# Editing a minibinder against an MscS domain protein

The target is a mechanosensitive ion channel MscS domain protein from Candidatus Falkowbacteria bacterium.

Target sequence: MAVAFAAKDALANVFGSLVIVLDKPFKIGDWITANGVEGVVEEISFRSTCVRTFPQELVYIPNSLLSNTPITNFTARQKRRIDFTLGLTYSSTQEQIADFIQRMKDYLSNHPDIYPDVIRVHFINYGASSLDIRVTCYARTGDHVKYLDVLNDVNLAVLELLKKSGVSCAFPSTSVYFETPLHKTAATQAPFPIEEKAKL

Starting binder: DDDEEKEEVLERVKKLMREMIDELKKEIKESGMKEEQKEFFEEALKKMVKKLRDHGFSEKKIESIKEELKKEFEED

Predicted structure:
């Protein structure tokens, strides 16, 4: 019983290695994360897979565990999602918002490093201080540095397109009301109504 | 080519199965539980065959590998 039980565990790892080799959820050199371990795959043996973490540790993970658990393969990533929301001022008109949305769609669809088949630019919400436009698209890269370059291009383009459409990003705002007149001490320095001495 | 990639995968599968065979033979010599280890080997072969078939390897190649590994398990 104990010997058969031990061989069963060893075979579970052998089956895990077969699954990895045949189904190829990752290969040597891939950057993966699984079971709280993140790093680059250095070796796949019949029992375990060796992952080198970014602090340069070696972690040996049983193949049966890897074959039965979700694996994120960052190297297999073919595209990166760009997803953000812009808050425009409530002074923005329907025509200005529609113009900005169209300019944004045109820019993204013509960008060589952005997939044109999934571009979403929509006015989605009336926020507390803003009119919310959501932008979703995908960069044609799995490489992190190239992704950041595309993201930079998009962010700079947003600034330019806001200007061309005559719209601005909203800031959180608060209305301030004065309940008592500032007649005596603040009369000459206070808001416009205080200059009423000349009228009177 | 696809044929070159499939041959590389088959060699990796054979290497892994041989490592298992060596482990099973070692346990047979140490514990003498030959029938249990033989049953385990047969089950492993059965699953290997299924996986290779599911990945589009020819039955001729699968049978050849299966017989090769059986001979290696029964040696010694």
């Amino acid at each position: 019983m104990a010997v058969a039980f031990a061989a069963k565990d060893a075979l579970a790892n052998v089956f895990g290695s077969l699954v990895i080799v045949l189904d190829k959820p990752f290969k040597i050199g891939d950057w993966i994360t699984a079971n709280g371990v993140e790093g680059v795959v250095e070796e796949i043996s019949f029992r375990s897979t060796c992952v080198r973490t970014f602090p340069q540790e070696l972690v040996y993970i049983p193949n049966s565990l890897l074959s039965n658990t979700p694996i994120t393969n960052f190297t297999a990533r073919q595209k990166r999602r760009i997803d953000f929301t812009l808050g425009l001022t409530y002074s923005s008109t329907q025509e200005q918002i529609a113009d900005f949305i169209q300019r944004m769609k045109d820019y993204l669809s013509n960008h060589p490093d952005i997939y044109p088949d999934v571009i979403r630019v929509h006015f989605i919400n009336y926020g507390a201080s803003s009119l919310d436009i959501r932008v979703t698209c995908y960069a044609r890269t799995g490489d992190h540095v190239k992704y950041l370059d595309v993201l930079n291009d998009v962010n700079l383009a947003v600034l330019e397109l806001l200007k061309k459409s005559g719209v601005s990003c909203a800031f959180p705002s608060t209305s301030v009301y004065f309940e008592t007149p500032l007649h005596k001490t603040a009369a000459t320095q206070a808001p416009f109504p205080i200059e009423e001495k000349a009228k009177l | 080519d696809d044929d070159e990639e499939k041959e590389e995968v088959l060699e990796r599968v054979k290497k892994l199965m041989r490592e298992m065979i060596d482990e099973l033979k070692k346990e047979i010599k140490e514990s003498g539980m030959k029938e249990e280890q033989k049953e385990f080997f047969e089950e492993a072969l059965k699953k290997m065959v299924k996986k290779l078939r599911d990945h589009g390897f020819s039955e001729k190649k699968i049978e050849s590998i299966k017989e090769e590994l059986k001979k290696e398990f029964e040696e010694d």

All structures and binding effects described here were computed, and none was measured.

## Candidate 1: Met33Trp

Met33Trp left predicted binding about the same. The binder's Met33, in a loop, lay against target Val3, and tryptophan did likewise. The larger ring found no additional partner, which may be why it brought no benefit. The starting design remained the running best.

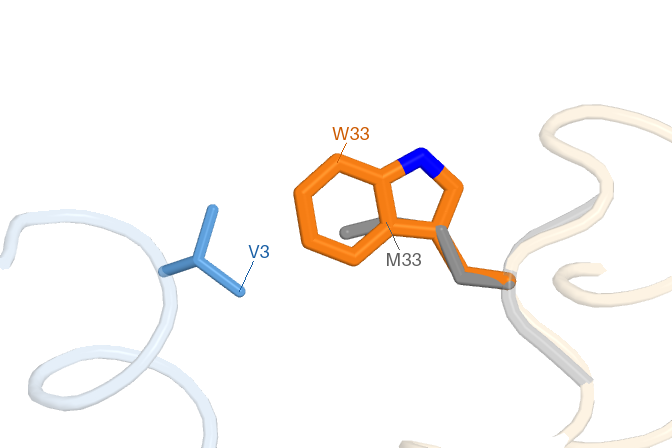
Met33Trp beside target Val3, with the old binder laid onto the new pose, the old side chain in gray, the new one in orange and the target's residues in blue. Throughout, dashed lines are the polar contacts of just the one model drawn; the description keeps to bonds found in a majority of the models.

## Candidate 2: Glu19Met

Glu19Met was predicted to bind more weakly and was dropped. Glu19, on the binder's first helix, had rested against target Phe46. Methionine might seem a natural partner for an aromatic ring, but the variant could not be placed on the target with confidence. Glutamate's polar end may have mattered, although the old contact alone did not explain the loss.

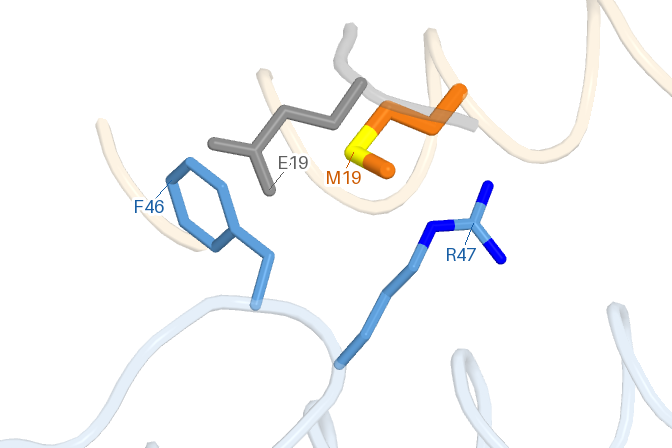
Glu19Met near target Phe46 and Arg47.

## Candidate 3: Phe40Glu

Phe40Glu made a poorer predicted binder, so phenylalanine stayed. From the binder's second helix, its ring had covered target Ala7 and Leu11, and with glutamate no reliable arrangement of the complex emerged. Burying a carboxylate against nonpolar side chains strips away its water without supplying a partner, a likely cost here.

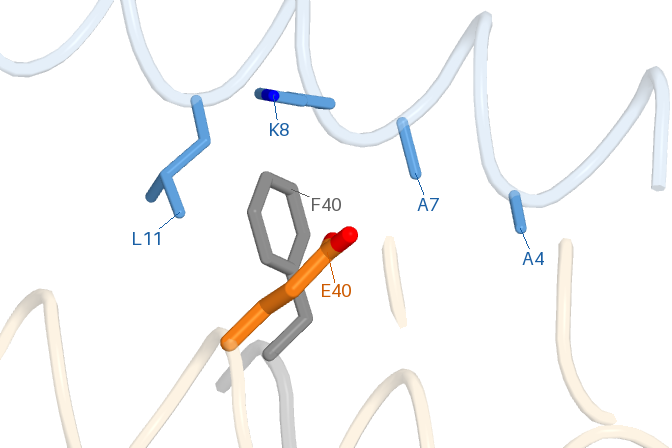
Phe40Glu with target Ala4, Ala7, Lys8 and Leu11.

## Candidate 4: Lys51Arg

With Lys51Arg, predicted binding was essentially unchanged. On the second helix, both side chains leaned on target Leu22 and formed a salt bridge with target Asp23, as suits a long chain with a positive tip. Binder Glu19 also gained a hydrogen bond to the backbone of target Phe46, without evident benefit. The edit was not kept.

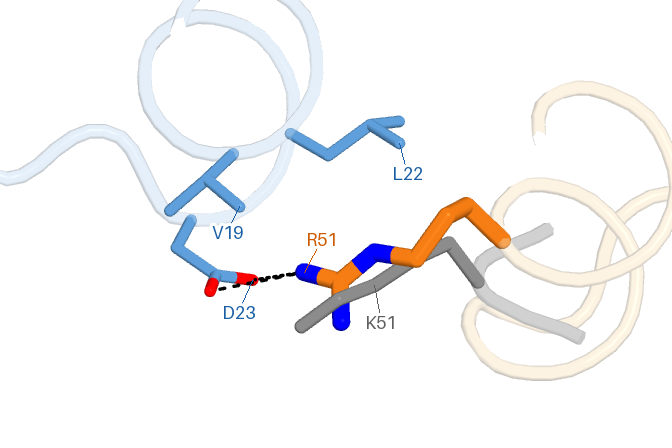
Lys51Arg with target Val19, Leu22 and Asp23.

## Candidate 5: Met20His

Met20His was computed to be unfavorable and was discarded. Met20 had reached from the first helix to target Leu11 and Val14, whereas the histidine variant had no dependable binding position. A compact, polar imidazole was probably a poor replacement for methionine against these greasy side chains.

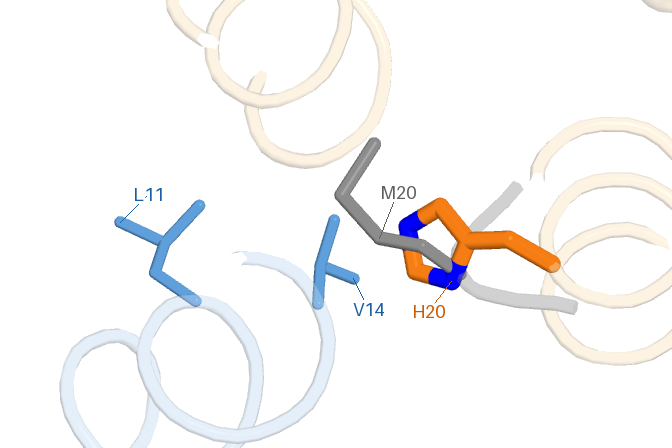
Met20His facing target Leu11 and Val14.

## Candidate 6: His55Lys

His55Lys made no clear difference to predicted binding. His55, on the second helix, had touched target Leu22 and hydrogen bonded to both its backbone and target Asp23. Lysine kept the Leu22 contact but traded the hydrogen bonds for a salt bridge with Asp23, while binder Leu16 and Glu19 lost touch with target Phe46. The gains and losses may have balanced, and the starting design stayed the running best.

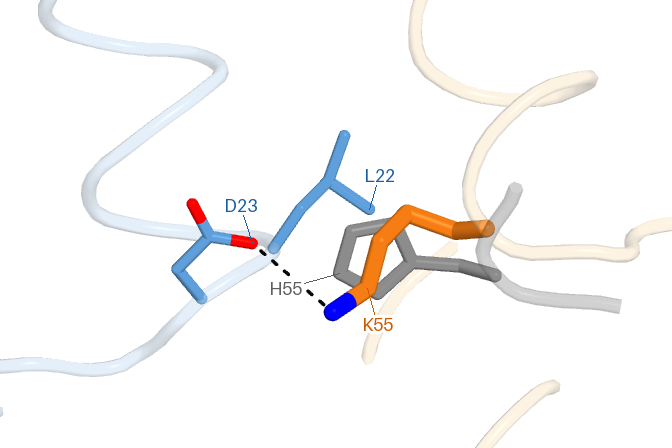
His55Lys beside target Leu22 and Asp23.

## Candidate 7: Glu23Phe

Predicted binding was stronger with Glu23Phe. Glu23, on the first helix, had formed a salt bridge with target Arg47, while phenylalanine lay against both that arginine and target Phe46. Elsewhere, binder Glu19 gained a hydrogen bond to the Phe46 backbone, and binder Lys47 reached target Leu11.

Salt bridges exposed to water often contribute little, so covering nonpolar surface with a ring was plausibly the better use of this position. This candidate became the running best.

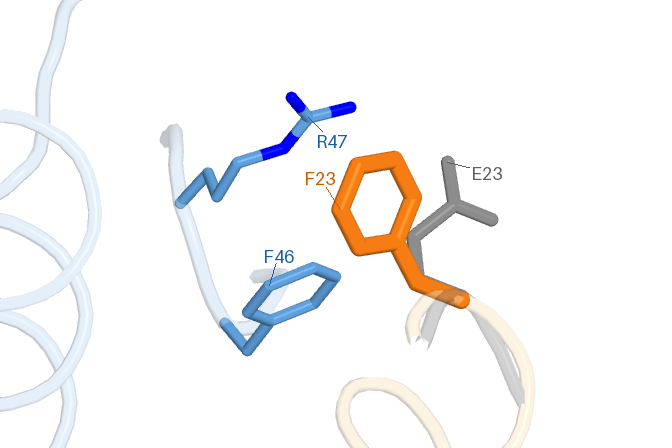
Glu23Phe with target Phe46 and Arg47, the old binder laid onto the new pose.

## Candidate 8: Lys47Phe

Lys47Phe was predicted to bind more tightly. The lysine, on the binder's second helix, had lain along target Leu11 and Phe15 with no salt bridge to satisfy its charge. Phenylalanine instead met target Phe15, Leu18 and Val19, a hydrophobic patch that probably suited a ring better.

Binder Met17 also picked up target Leu18, while binder Lys51 and Leu52 lost their contacts with target Val19 and Leu22, respectively. The running best now carried Glu23Phe/Lys47Phe.

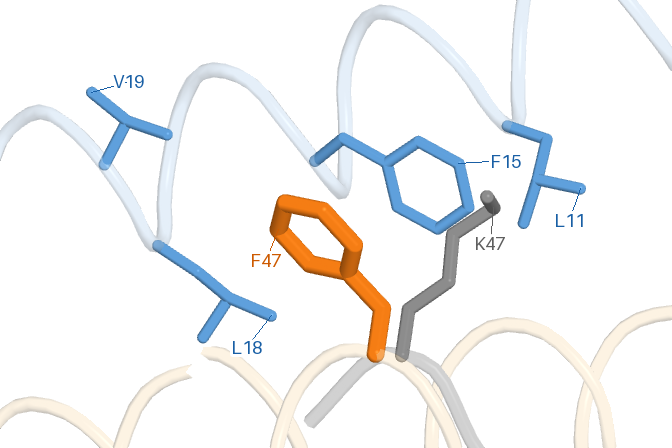
Lys47Phe among target Leu11, Phe15, Leu18 and Val19.

## Candidate 9: Ala44Arg

Ala44Arg was far less likely to bind, by the model, and was rejected. Ala44, on the second helix, had only grazed target Leu11, Val14, Phe15 and Leu18, and with arginine the complex had no trustworthy structure. A long, charged side chain probably could not fit in this hydrophobic space. Light contact need not mean that there is room to spare.

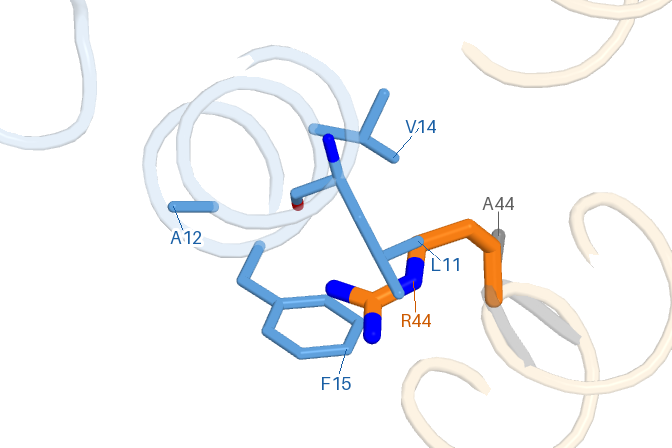
Ala44Arg near target Leu11, Ala12, Val14 and Phe15, with the variant laid onto the earlier design's pose.

## Candidate 10: Glu5Asp

Glu5Asp was about neutral for predicted binding. Glu5, near the start of the first helix, had formed a salt bridge with target Lys24, and the shorter aspartate made no consistent contact with the target. That suggested the bridge was worth little. The running best kept Glu5.

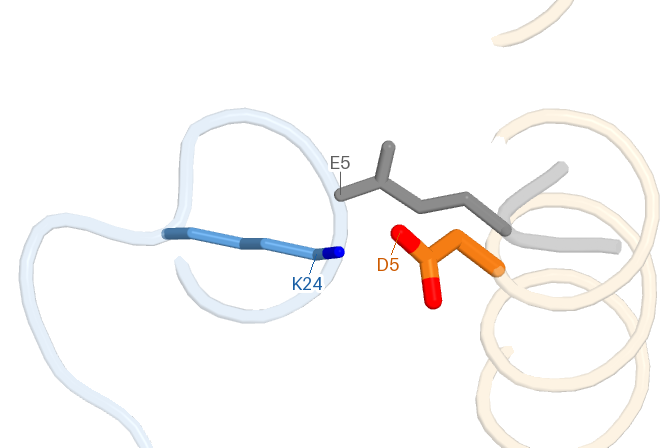
Glu5Asp near target Lys24.

## Candidate 11: Glu43Arg

Predicted binding held roughly level with Glu43Arg, which was not adopted. Both side chains rested on target Leu11 from the second helix, and binder Leu52 regained target Leu22. Since reversing the charge had so little effect, the Leu11 contact probably came from the hydrocarbon stem that both residues have.

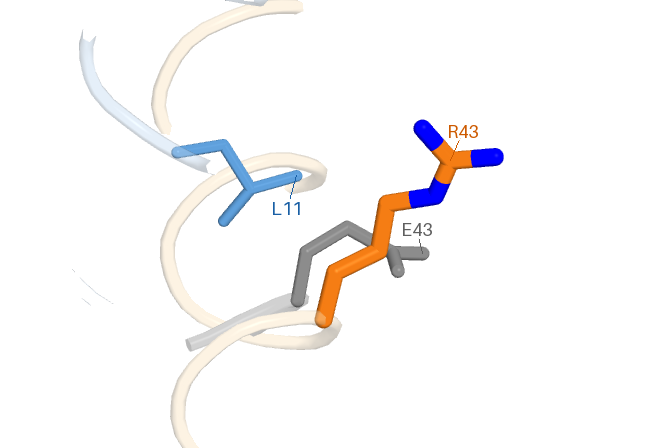
Glu43Arg beside target Leu11.

## Candidate 12: Phe47Tyr

Phe47Tyr was neither a better nor a poorer predicted binder. Tyrosine kept the ring's contacts with target Phe15 and Leu18, lost target Val19, and made no hydrogen bond to the target. The site seemed to accept either aromatic ring, and the running best retained phenylalanine.

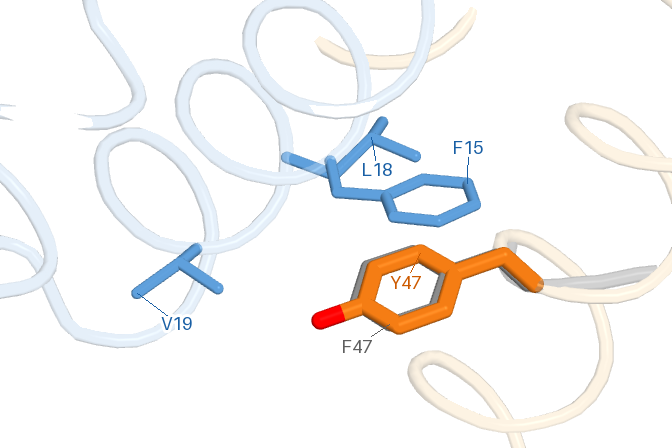
Phe47Tyr with target Phe15, Leu18 and Val19.

## Candidate 13: Phe57Trp

Phe57Trp had little effect on predicted binding. Phe57, in the loop after the binder's second helix, had only brushed target Leu22. Tryptophan made fuller contact, and binder Leu52 also reached Leu22. Other binder residues already touched that leucine, so further coverage may have added little. The edit was not carried forward.

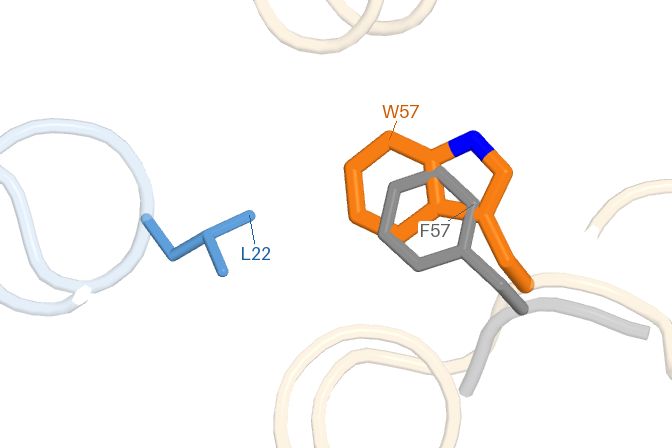
Phe57Trp beside target Leu22.

## Candidate 14: Arg12Leu/Leu16Gln/Lys51Leu

Predicted binding was weaker for Arg12Leu/Leu16Gln/Lys51Leu. On the first helix, Leu12 kept arginine's contact with target Val21. Leu16 had lain against target Ser17, Val21 and Ser45, while Gln16 kept Val21 and hydrogen bonded to Ser17 and the backbone of target Ile44 and Phe46. On the second helix, Leu51 added target Leu18 and Val19 to lysine's Leu22 contact, and binder Leu52 reached Leu22 too.

These richer contacts did not explain the result. Burying glutamine's amide may have cost more than its hydrogen bonds repaid, but the edits were not tested separately. The running best was unchanged.

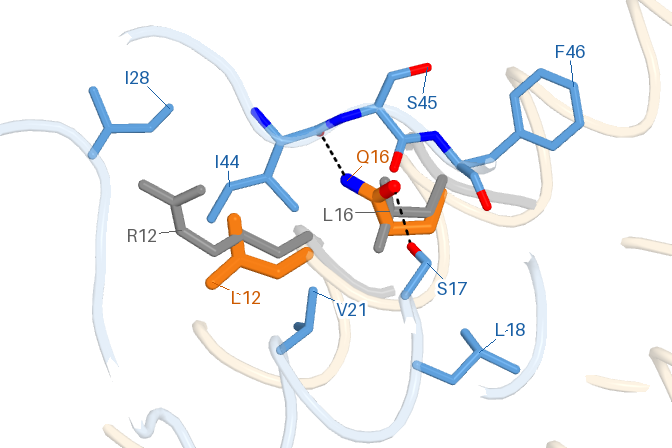
Leu16Gln and Arg12Leu with target Ser17, Leu18, Val21, Ile44, Ser45 and Phe46.

## Candidate 15: Glu5Met/Glu19Thr/Glu43Phe

Glu5Met/Glu19Thr/Glu43Phe was a much poorer predicted binder and was set aside. Glu5 had paired with target Lys24, Glu19 had touched target Phe46 and hydrogen bonded to its backbone, and Glu43 had rested on target Leu11. The variant could not be positioned reliably.

Glu19Thr was a reasonable suspect, since threonine has less reach and replacing Glu19 had already been unfavorable in candidate 2. However, aspartate at position 5 and arginine at 43 were no tests of methionine and phenylalanine, so the cause stayed open.

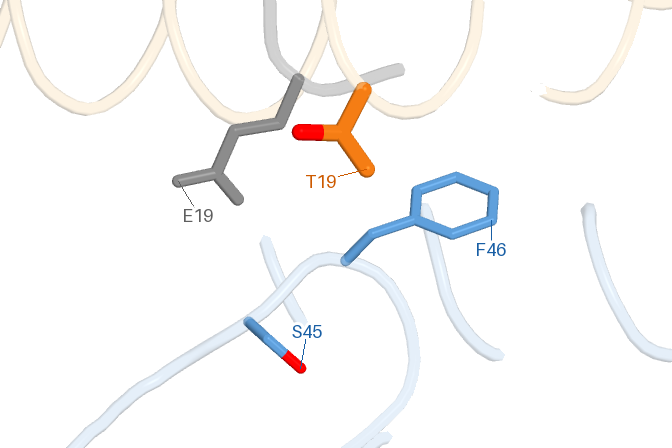
Glu19Thr near target Ser45 and Phe46.

## Candidate 16: Leu16Tyr/Phe23Ile/Glu43Met

Leu16Tyr/Phe23Ile/Glu43Met was predicted to bind far more weakly, and none of its edits was kept. Leu16 had sat against target Ser17, Val21 and Ser45, Phe23 against target Phe46, and Glu43 against target Leu11. No convincing complex was found for the variant. Tyrosine may have crowded the space that leucine filled, and isoleucine removed the ring gained in candidate 7, but no single edit could be blamed.

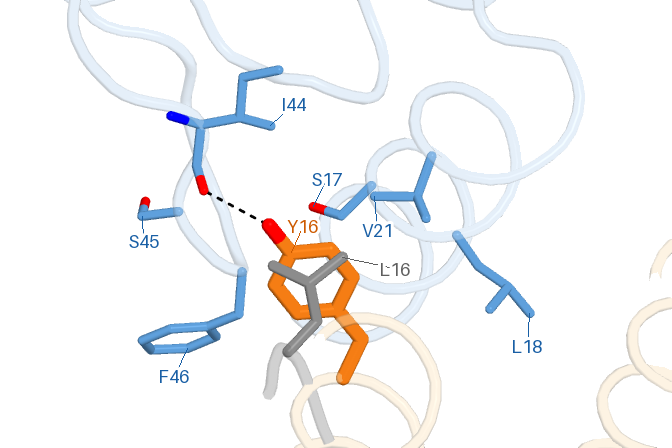
Leu16Tyr with target Ser17, Leu18, Val21, Ile44, Ser45 and Phe46.

## Candidate 17: Val9Thr/Arg12Leu/Met20Tyr

Val9Thr/Arg12Leu/Met20Tyr, all on the first helix, gave a better predicted binder and became the running best. Thr9 kept valine's contact with target Leu22 and added a hydrogen bond to target Lys24. Leu12 took over from arginine against target Val21. Met20 had by now been touching target Val14 and Phe46, and tyrosine kept those, added target Ala10 and Leu11, and hydrogen bonded to the backbone of target Ala7.

Binder Val13 gained target Leu18, and binder Phe23 gained target Ala7 and Ala10. The binder lost the Glu5 salt bridge to target Lys24, along with Met17's contact with target Leu18 and Phe40's with target Ala10.

Tyrosine has more nonpolar surface and reach than the histidine of candidate 5, which could explain their different fates. Still, the credit belonged to the edits as a set, and Arg12Leu had also appeared in an unfavorable combination.

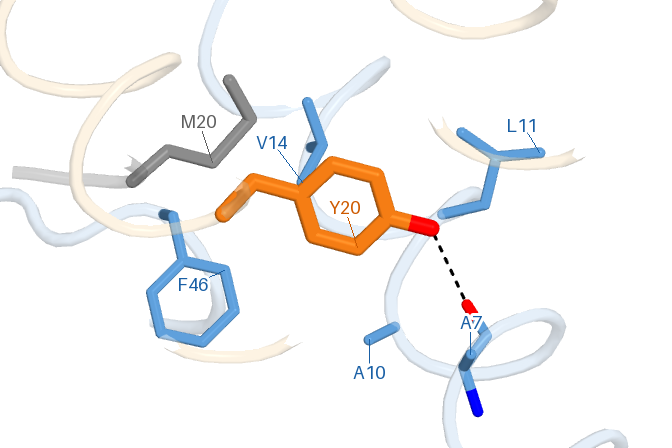
Met20Tyr with target Ala7, Ala10, Leu11, Val14 and Phe46.

## Candidate 18: Met33Lys

Met33Lys left predicted binding much as it was and was not retained. In the running best, this loop methionine only skimmed target Met1 and Ala4, and lysine skimmed just Met1. As with tryptophan earlier, the position seemed too peripheral for its chemistry to matter much.

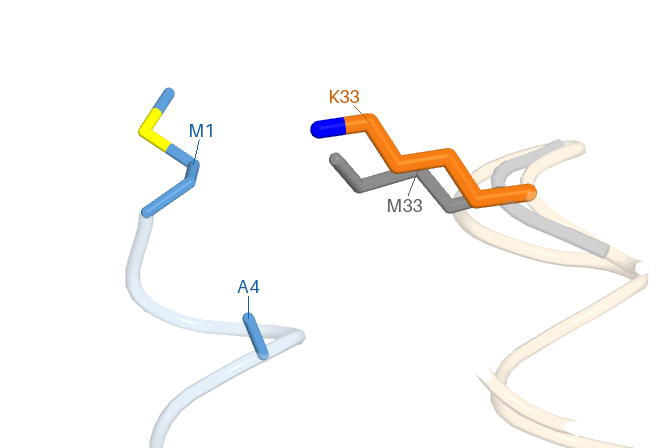
Met33Lys near target Met1 and Ala4.

## The overall best and what the predictions favor

Candidate 17 was the overall best, carrying Val9Thr/Arg12Leu/Met20Tyr/Glu23Phe/Lys47Phe. Its interface was modelled with confidence, and its predicted binding was far stronger than the starting design's.

Final binder: DDDEEKEETLELVKKLMREYIDFLKKEIKESGMKEEQKEFFEEALKFMVKKLRDHGFSEKKIESIKEELKKEFEED

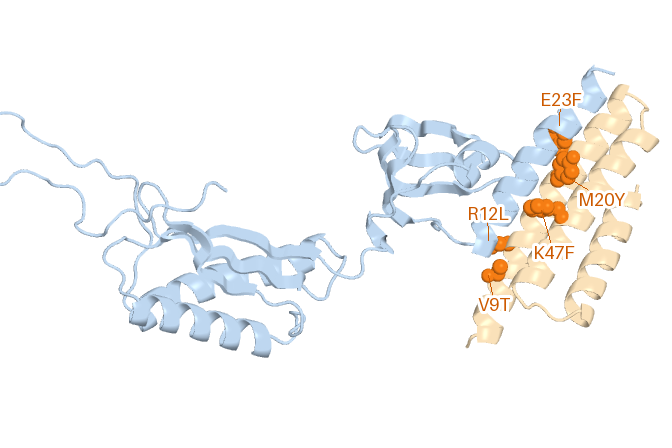
The whole final complex, with the target in pale blue, the binder in pale orange and the side chains that differ from the start as orange spheres.

The predictions favored covering the target's hydrophobic helical surface, and neighboring Phe46, with aromatic rings. Binder position 47 suited phenylalanine or tyrosine against target Phe15 and Leu18, position 23 suited phenylalanine by target Phe46, and Phe40 was worth keeping over target Ala7. Tyr20 was favored in combination with Thr9 and Leu12, while binder Val13 and Leu16 supplied aliphatic contacts around target Leu18, Val21 and Leu22.

Polar groups in the best design had backbone or side-chain partners: binder Thr9 with target Lys24, Glu19 with target Phe46, Tyr20 with target Ala7, and His55 with target Leu22 and Asp23. The salt bridges from binder positions 5 and 23 appeared dispensable, and the single edits at 33, 43, 51, 55 and 57 changed little.

The predictions argued against charge at binder position 40, histidine at 20, replacing Glu19 and, less certainly, replacing Leu16. They also favored keeping position 44 small and nonpolar, since arginine there was the most damaging single edit in the model.